The target is a ubiquitin-like domain-containing protein from the Terrabacteria group, and the binder is a nanobody; residues are numbered sequentially along each chain.

Target sequence: MSATATPSKVRLFLEDHTGNKRREARVAAEAPVRELVPAVITALGLPTTDPRGRPQHYHLAYENRQLQMEETLEAAGVVEGATLTVVPEMTAG

Starting binder sequence: QVQLQESGGGSVQAGGSLKLSCAASGRTISNYAMGWFRQAPGQDREFVATIYSGGGTFYADSVKGRFTISRDNAKNTGYLQMNSLKPEDTAVYYCAADREVLGRLSSDADYWGQGTQVTVSS

Co-folded model of the target and the binder:
């Protein structure tokens, strides 16, 4: 058994980029960001299509840094009580 | 105390299908997330799928599009429909339940089943 344990679940806050939607959530610290994004979209009730009916893509930001899709929250240094922002991507698509 | 019991494992040819069940007893866990992990010989336990209490789902990339997780809260039971099985899906499959988290279940979930063997032959 490990003598020191990294928390396996991290309590944090999720908010949309406007600040109008915010909620507390727990996430597995070992999950990569790419696995969290669709769960966060569902949790905040965010649209999955833009006004033209095209897919709306999002990324997560932490402390003004866009998190990489293969990065884990643990590797990103996200701590208990942190806030992650869900940011819509403004692509030409 | 909650007990989880898997069933539905077995042997199948590559390309085949199996449906696993995970029956919970001891108390109702309808407000918990349920999920599946798997472990092949000599490897670490690997996350497979989660279904949240509200019905939302989340899958590992290696099974996305091939596996479907579901639950029946009235029966206190979760299911994993596995289609297009490959030899690399061979493993012991474990059901797990935990307080709801977003994304994958944590590898230290509160409750675990004893496992059911799935073997996929080429």
């Amino acid at each position: 058994m490990s003598a020191t344990a990294t928390p396996s679940k991290v309590r944090l806050f999720l908010e949309d980029h406007t600040g109008n939607k915010r909620r507390e959530a727990r996430v597995a610290a070992e999950a990569p960001v790419r696995e969290l994004v669709p769960a966060v979209i569902t949790a905040l009730g965010l649209p999955t299509t833009d006004p033209r009916g095209r897919p709306q893509h999002y990324h997560l930001a932490y402390e003004n840094r866009q998190l990489q899709m293969e990065e884990t929250l643990e590797a990103a240094g996200v701590v208990e009580g942190a806030t992650l922002t869900v940011v819509p991507e403004m692509t030409a698509g | 105390q909650v007990q989880l019991q898997e069933s539905g494992g077995g042997s199948v040819q590559a390309g085949g299908s199996l449906k696993l069940s995970c029956a919970a007893s001891g108390r109702t866990i309808s407000n918990y997330a349920m999920g599946w992990f798997r472990q092949a010989p000599g490897q670490d336990r690997e996350f497979v799928a989660t279904i949240y209490s509200g019905g939302g789902t989340f899958y590992a990339d290696s099974v996305k599009g091939r596996f479907t997780i579901s639950r029946d809260n009235a029966k206190n039971t979760g299911y994993l429909q596995m289609n297009s099985l490959k030899p690399e899906d061979t493993a012991v499959y474990y059901c797990a339940a935990d307080r709801e988290v977003l994304g994958r279940l944590s590898s230290d979930a509160d409750y675990w089943g004893q496992g059911t063997q799935v073997t996929v032959s080429s």

The structures, and every effect on binding described here, are best read as reasonable guesses from a structure prediction model, not as laboratory measurements. Each mutant was built on the template, meaning the best design so far.

The first mutant carried V101T+L102Q, two neighboring substitutions in CDR3. In the template, V101 packed against the target's K9 and R26, while L102 sat against A25 and A43 and shared a backbone-to-backbone hydrogen bond with R26. Due to V101T+L102Q, the interaction was predicted to be undermined, and the template stayed as it was. The model found no reliable placement for either new side chain. Both substitutions replaced greasy side chains with polar ones, which probably suited the nonpolar contacts less well, though the pair cannot show which mattered more.

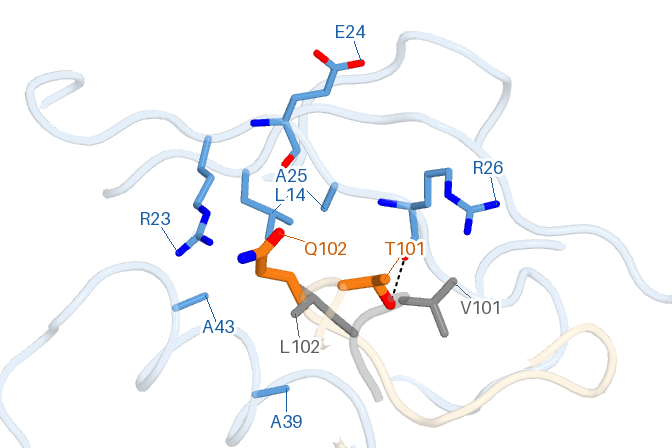
Close-up of V101T+L102Q, with the old side chains in gray, the new ones in orange and the target's residues, including A25, R26 and A43, in blue. Here and below, any dashes link polar atoms that lie close in one sampled model; the text goes by what most predictions agree on, which may be fewer bonds.

Next came R104D, also in CDR3. The template's R104 rested on the target's A31 and formed a salt bridge with E35. Binding-wise, the R104D mutant was predicted to be impaired, so R104 was kept. No dependable contacts could be assigned to D104. The likely reason is charge: aspartate is negative, as E35 is, so an attraction would have become a repulsion.

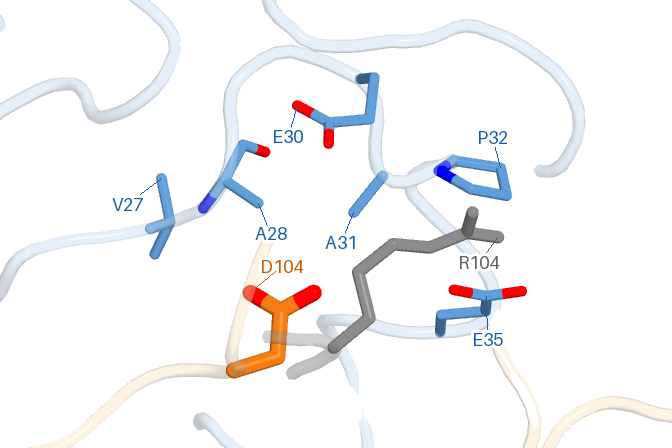
Close-up of R104D, laid onto the earlier design's pose, with the target's A31 and E35 among the residues drawn.

The third mutant carried S106H. S106, in CDR3, made a hydrogen bond to the target's S8 and packed on K9. Given S106H, the model expected diminished binding, and the substitution was dropped. Where H106 would settle remained uncertain. Histidine is much larger than serine, so crowding is a plausible cause.

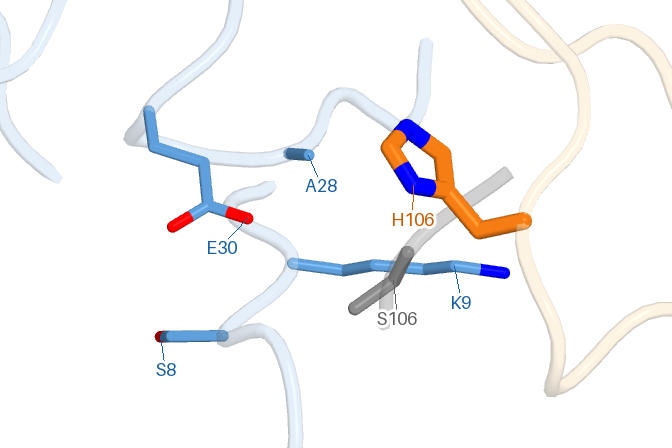
Close-up of S106H, with the target's S8, K9, A28 and E30.

R104 was then changed again, this time to histidine. The residue being replaced still had its salt bridge with the target's E35 and its contact with A31. Binding of the target by this binder after R104H was predicted to deteriorate, leaving the template unaltered. The model gave no trustworthy position for H104. Histidine is shorter than arginine and often uncharged, so it probably made a weaker partner for the acidic E35.

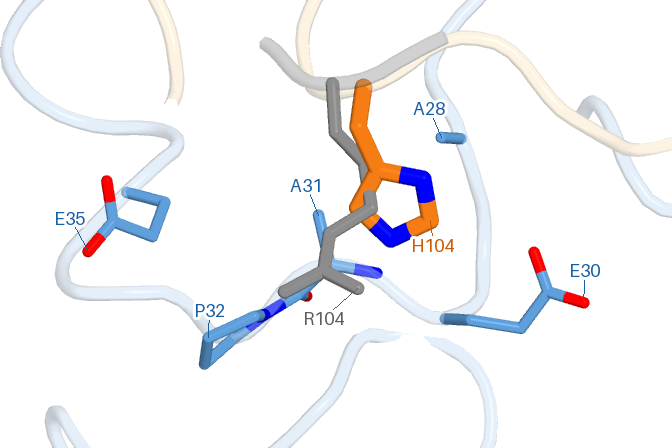
Close-up of R104H, with the target's A31, P32 and E35 among the residues drawn.

The fifth mutant carried D108S, toward the end of CDR3. D108 packed on the target's S8 and hydrogen-bonded to it. Due to D108S, the interaction was predicted to be greatly reinforced, and this mutant became the new template. Yet S108 made only light contact with S8 and K9. Those contacts do not explain so large a gain, particularly as an acid near the positively charged K9 might have seemed the better choice.

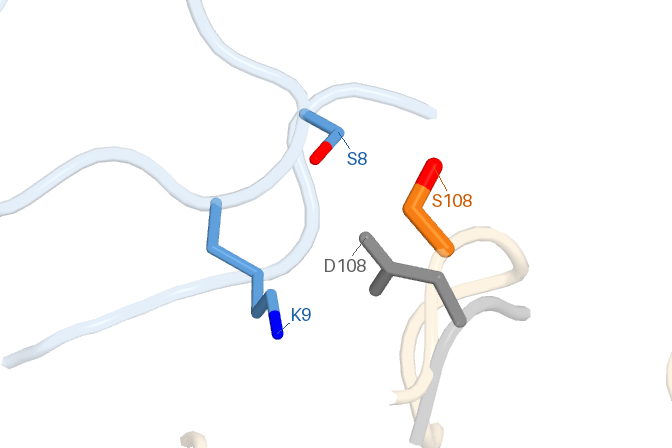
Close-up of D108S, with the target's S8 and K9.

On the new template, V101Q+R104K altered two CDR3 positions. V101 now packed on the target's K9, R26 and V27, while R104 kept its contact with A31 and its salt bridge with E35. Binding-wise, the V101Q+R104K mutant was predicted to be far worse, and neither substitution was kept. Neither new side chain could be placed with confidence. Lysine preserves the positive charge of arginine and glutamine is more polar than valine, but this pair could not separate the two effects.

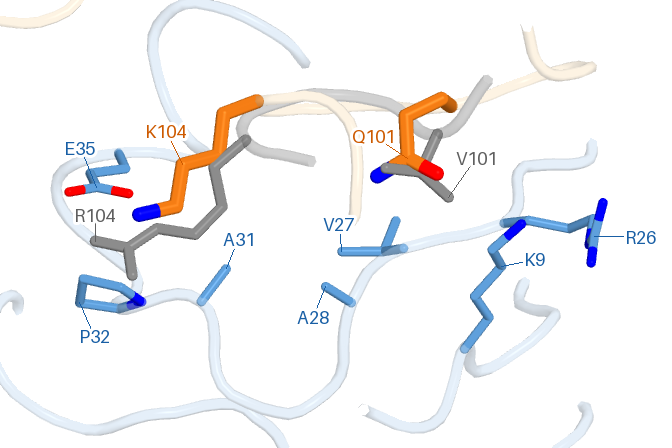
Close-up of V101Q+R104K, with the target's K9, R26, V27, A31 and E35 among the residues drawn.

The seventh mutant combined F58Y in CDR2 with S108D, which restored the starting residue at 108. F58 packed on the target's E35, and S108 lightly touched S8 and K9. Given F58Y+S108D, the model expected severely diminished binding, and the template held. It offered no firm contacts for Y58 or D108. The return of D108 fits the earlier preference for serine, but the share due to F58Y, which adds a polar hydroxyl to the ring, was left open.

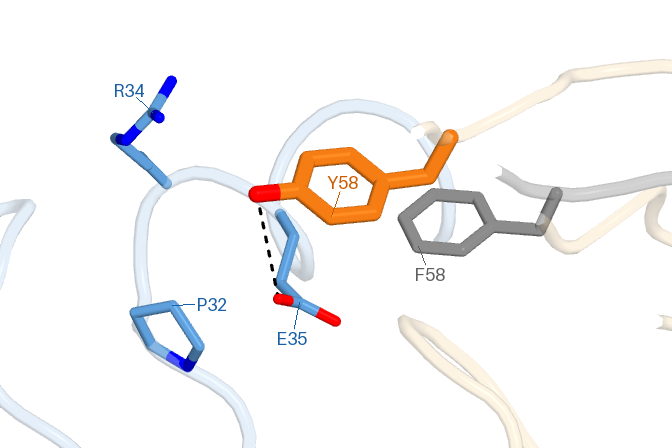
Close-up of F58Y, with the target's P32, R34 and E35.

L105V+S106R followed, both in CDR3. L105 only grazed the target's E30, and S106 packed on K9. Binding of the target by this binder after L105V+S106R was predicted to deteriorate badly, so both substitutions were discarded. The contacts of V105 and R106 could not be resolved. Arginine is large and positive, and probably a poor neighbor for the positively charged K9, although L105V may also have contributed.

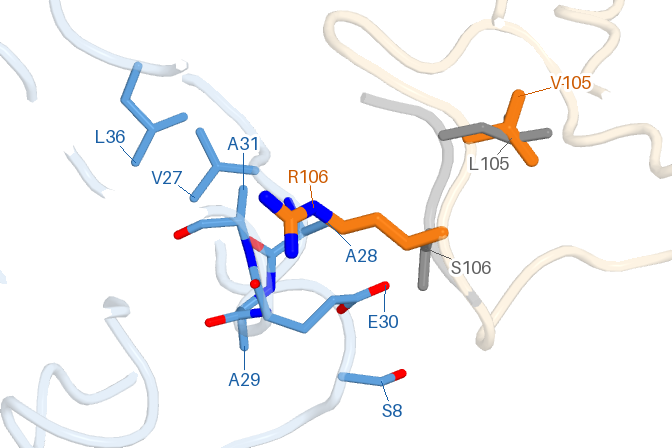
Close-up of L105V+S106R, laid onto the earlier design's pose, with the target's S8, A28, E30 and L36 among the residues drawn.

G56I placed a bulky, greasy side chain in CDR2, where G56 had no steady contact with the target. Due to G56I, the interaction was predicted to be undermined, and glycine remained in the template. I56 only brushed the target's T42. Elsewhere, S106 gained a contact with A28 and R99 moved away from the like-charged R26, but V101 and L102 both lost their packing on V27, and K64 came near the like-charged R34. The lost nonpolar contacts and the new repulsion may together have outweighed the gains.

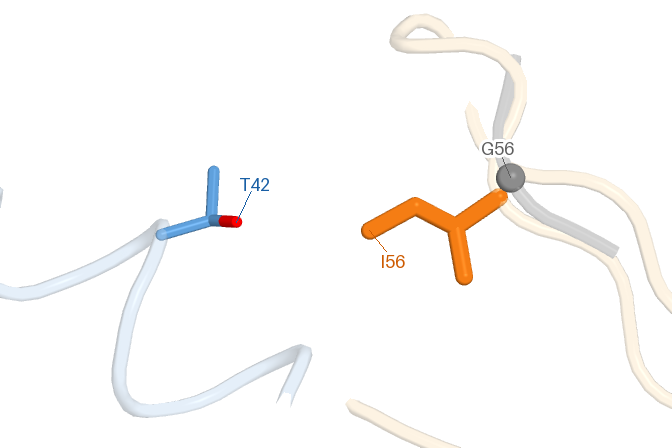
Close-up of G56I, with the old binder laid onto the new pose and the target's T42 drawn.

The tenth mutant tested R104K by itself. As before, R104 packed on the target's A31 and formed a salt bridge with E35. Binding-wise, the R104K mutant was predicted to be far worse, and arginine was retained. K104 had no settled position in the model. Since lysine is also positive, charge alone seems not to have been enough; arginine's broader, flatter charged group may have suited the site better.

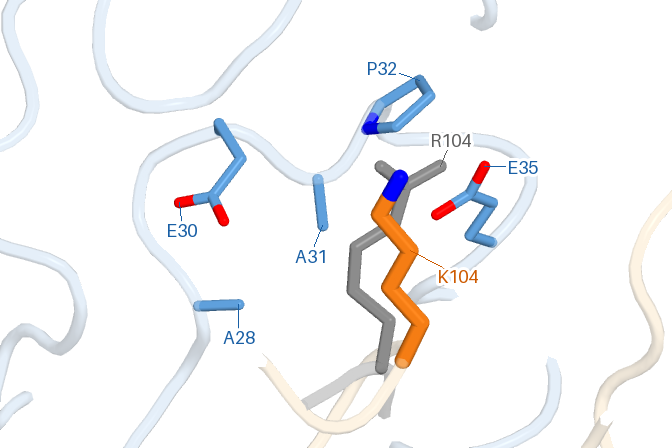
Close-up of R104K, with the target's A28, E30, A31, P32 and E35.

Y52D then replaced a large aromatic residue in CDR2 that had no steady contact with the target. Given Y52D, the model expected improved binding, and the mutant became the next template. D52 itself only skimmed the target's A39, but other contacts rearranged. F58 now packed on A39, D98 formed a salt bridge with R26, and E100 formed one with R23. In exchange, D61 lost its salt bridge with R34, and V101 lost its packing on K9 and R26. The two new charge pairs probably helped more than D52's own light contact.

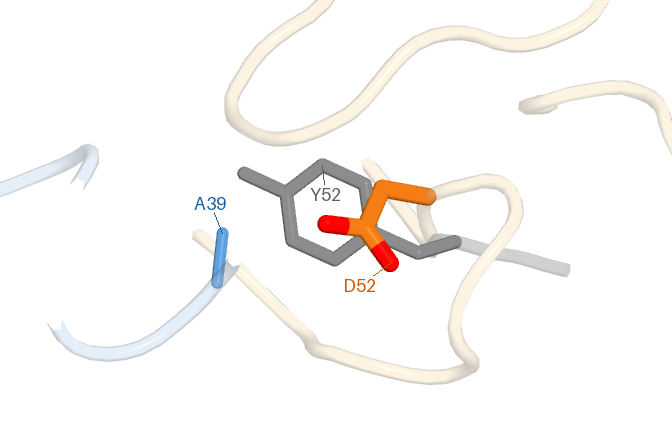
Close-up of Y52D, with the old binder laid onto the new pose and the target's A39 drawn.

The next mutant separated L102Q from its earlier partner. L102 still packed on the target's A25 and A43 and kept its backbone-to-backbone hydrogen bond with R26. Binding of the target by this binder after L102Q was predicted to deteriorate sharply, and the template was unchanged. Q102 could not be positioned reliably. Here the substitution stood alone, which supports the inference that a polar side chain suits this nonpolar spot poorly.

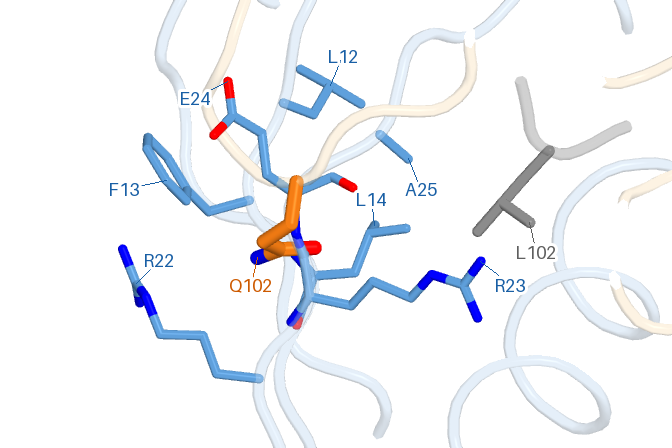
Close-up of L102Q, laid onto the earlier design's pose, with the target's L14, R23 and A25 among the residues drawn.

E100S removed an acidic side chain from CDR3. E100 formed a salt bridge with the target's R23, and its backbone hydrogen-bonded with the backbone of R26. Due to E100S, the interaction was predicted to be essentially undisturbed, and the template kept E100. S100 lost the salt bridge but retained the backbone bond. The salt bridge therefore probably contributed little overall.

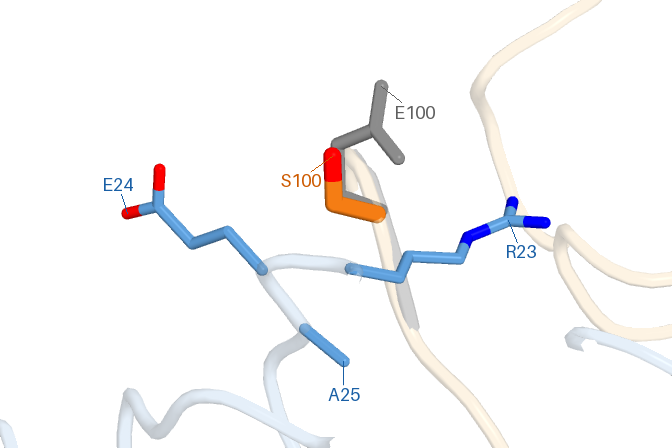
Close-up of E100S, with the target's R23, E24 and A25.

R99K+S106G changed two more CDR3 positions. R99 lay close to the target's R26, a pairing of like charges, while S106 hydrogen-bonded to S8 and packed on A28. Binding-wise, the R99K+S106G mutant was predicted to be impaired, and it was not carried forward. The backbone of K99 gained a hydrogen bond to R26, and D98 packed on K9, but G106 only lightly met A28 and E30, and E100 lost its salt bridge with R23. Glycine has no side chain to replace serine's hydrogen bond, a likely cost, though R99K changed at the same time.

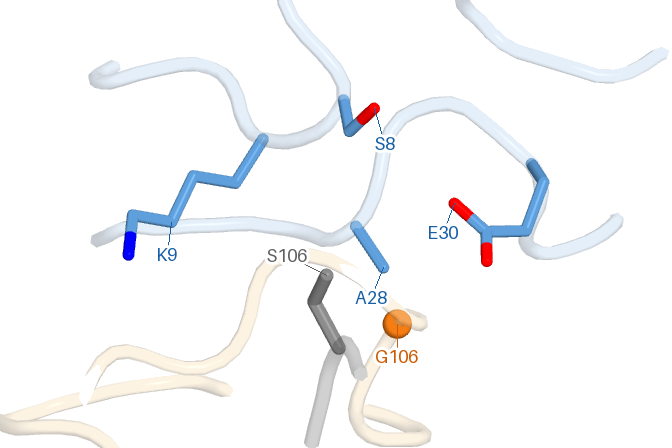
Close-up of S106G, with the target's S8, K9, A28 and E30.

S53T+G103Q enlarged one residue in CDR2 and another in CDR3. S53 made slight contact with the target's R23, and G103 with A39. Given S53T+G103Q, the model expected far weaker binding, so the smaller residues stayed. No clear placement emerged for T53 or Q103. Both substitutions added bulk, perhaps where space was limited, but the pair does not reveal which one did the harm.

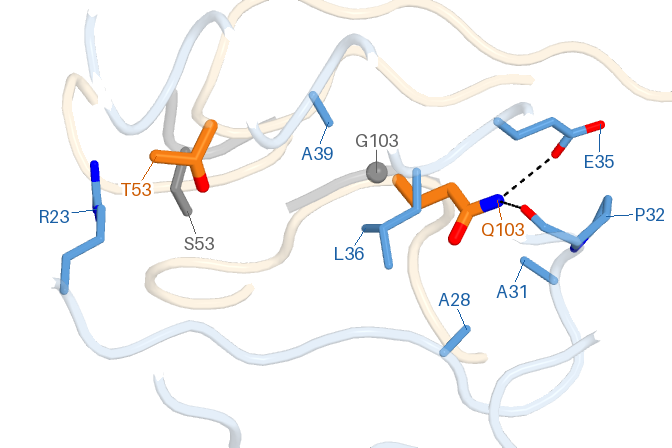
Close-up of S53T+G103Q, with the target's R23, A31, E35 and A39 among the residues drawn.

R104Y brought an aromatic ring to a familiar position. In this template, R104 packed on the target's A31 and E35. Binding of the target by this binder after R104Y was predicted to deteriorate greatly, and R104 was kept once more. The model could not fix Y104 in place. Tyrosine offers size but no positive charge to answer E35, which probably counted against it.

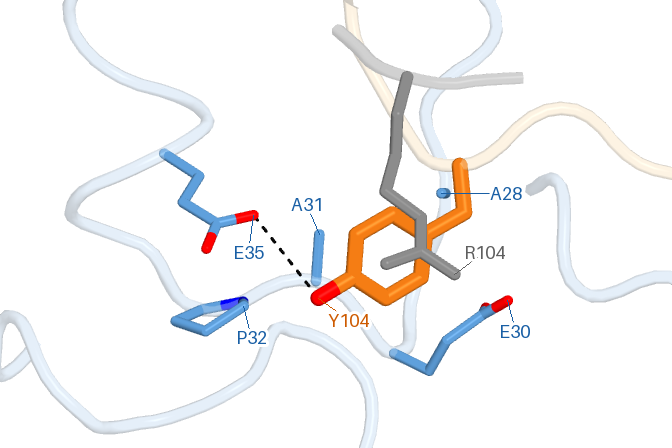
Close-up of R104Y, with the target's A28, E30, A31, P32 and E35.

D52E+S106W paired a slightly longer acid in CDR2 with a very large aromatic residue in CDR3. D52 lightly touched the target's A39; S106 hydrogen-bonded to S8 and packed on A28. Due to D52E+S106W, the interaction was predicted to be undermined, and the template was left alone. E52 still grazed A39, and W106 covered A28, E30, A31, P32 and E35. However, the whole pose shifted: F58 lost its packing on E35 and A39, and E100 its salt bridge with R23, despite gains at D98, R99 and L102. Tryptophan's bulk probably displaced useful neighbors, a reminder that more contact at one residue need not mean a better interface.

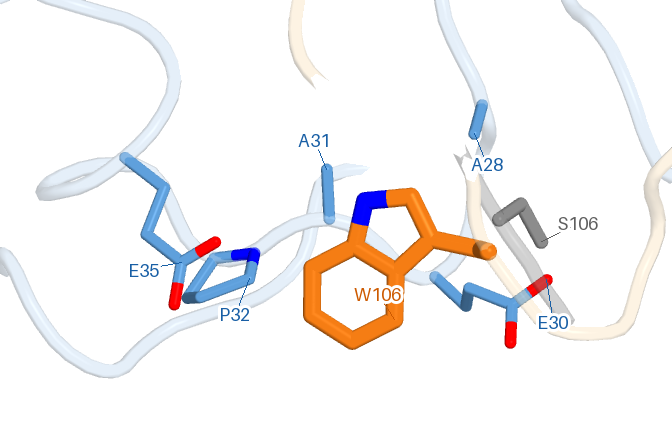
Close-up of S106W, with the old binder laid onto the new pose and the target's A28, E30, A31, P32 and E35 drawn.

G56I returned alongside E100D. In this template, G56 lightly touched the target's T42, while E100 had its salt bridge with R23 and its backbone bond with R26. Binding-wise, the G56I+E100D mutant was predicted to be improved, and it became the new template. I56 now packed on T42, and D100 kept the backbone bond but not the salt bridge. F58 lost its contact with A39, and R104 its packing on E35. The greasy contact at T42 may have helped, but the gain belongs to the pair, since neither substitution was tested alone on this template.

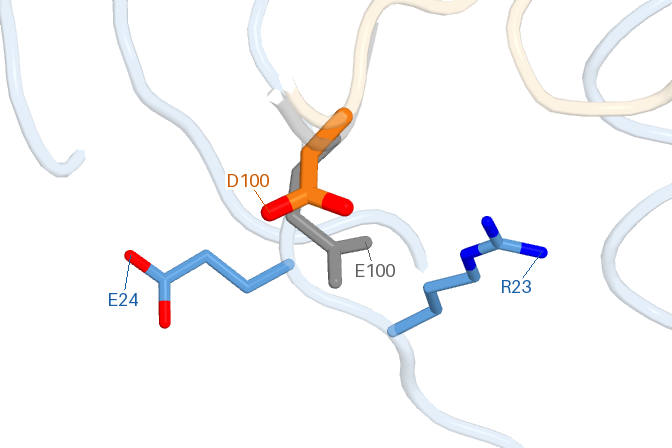
Close-up of E100D, with the target's R23 and E24.

The last mutant carried F58Y+S107N. F58 packed on the target's E35, and S107, in CDR3, lightly touched S8 and E30. Given F58Y+S107N, the model expected diminished binding, and the template stood. Y58 still packed on E35 and N107 kept the same light contacts, but I56 lost its packing on T42. That lost contact may explain the decline, though not which substitution caused it.

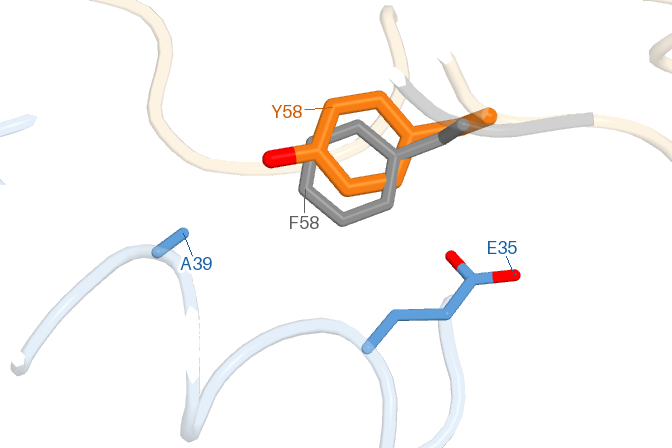
Close-up of F58Y, with the target's E35 and A39.

The overall best design was therefore the template that combined D108S, Y52D, G56I and E100D, predicted to bind far better than the starting nanobody.

Final binder sequence: QVQLQESGGGSVQAGGSLKLSCAASGRTISNYAMGWFRQAPGQDREFVATIDSGGITFYADSVKGRFTISRDNAKNTGYLQMNSLKPEDTAVYYCAADRDVLGRLSSSADYWGQGTQVTVSS

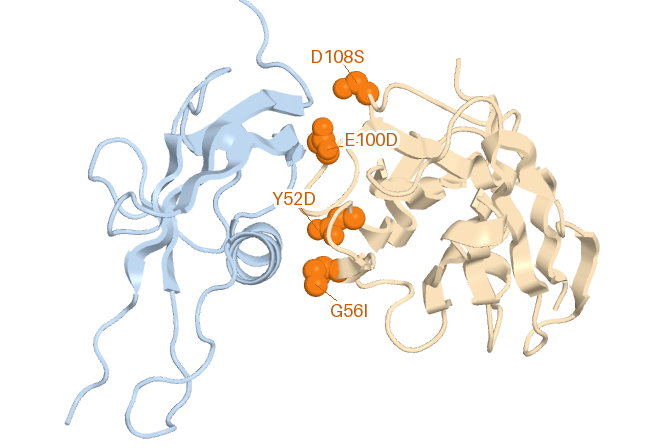
The whole final complex, with the target in pale blue, the binder in pale orange and the side chains that differ from the start shown as orange spheres.

For this target, the predictions favor a binder that keeps R104 facing the acidic E35 and resting on A31. Aspartate, histidine, lysine and tyrosine all fared worse there, so neither positive charge nor size alone appears to be enough. They also favor a greasy side chain at L102, against A25 and A43; glutamine was poor even as a lone substitution.

Position 106 seems to want a small polar residue beside S8, K9 and A28. Histidine was worse alone, while arginine, glycine and tryptophan were worse in company. At 108, serine was strongly preferred to aspartate, for reasons the contacts leave unclear. At 52, aspartate was preferred to tyrosine, probably through rearrangements elsewhere.

Isoleucine at 56 deserves more caution: it was unfavorable alone in an earlier template but part of a favorable pair with D100, when it packed on T42. The side-chain charge at 100 looks dispensable, since serine did about as well as glutamate. Phenylalanine at 58 is the safer choice, although tyrosine was only tried alongside other substitutions.

D98 and D110 were never varied, but in the final model both form salt bridges with K9 and R26, so keeping these acids is sensible. The main things to avoid are losing the arginine at 104, placing a polar side chain at 102 and putting bulk at 106. Enlarging S53 and G103 together also looked harmful, while the separate effects of changes at 99, 101, 105 and 107 remain unresolved.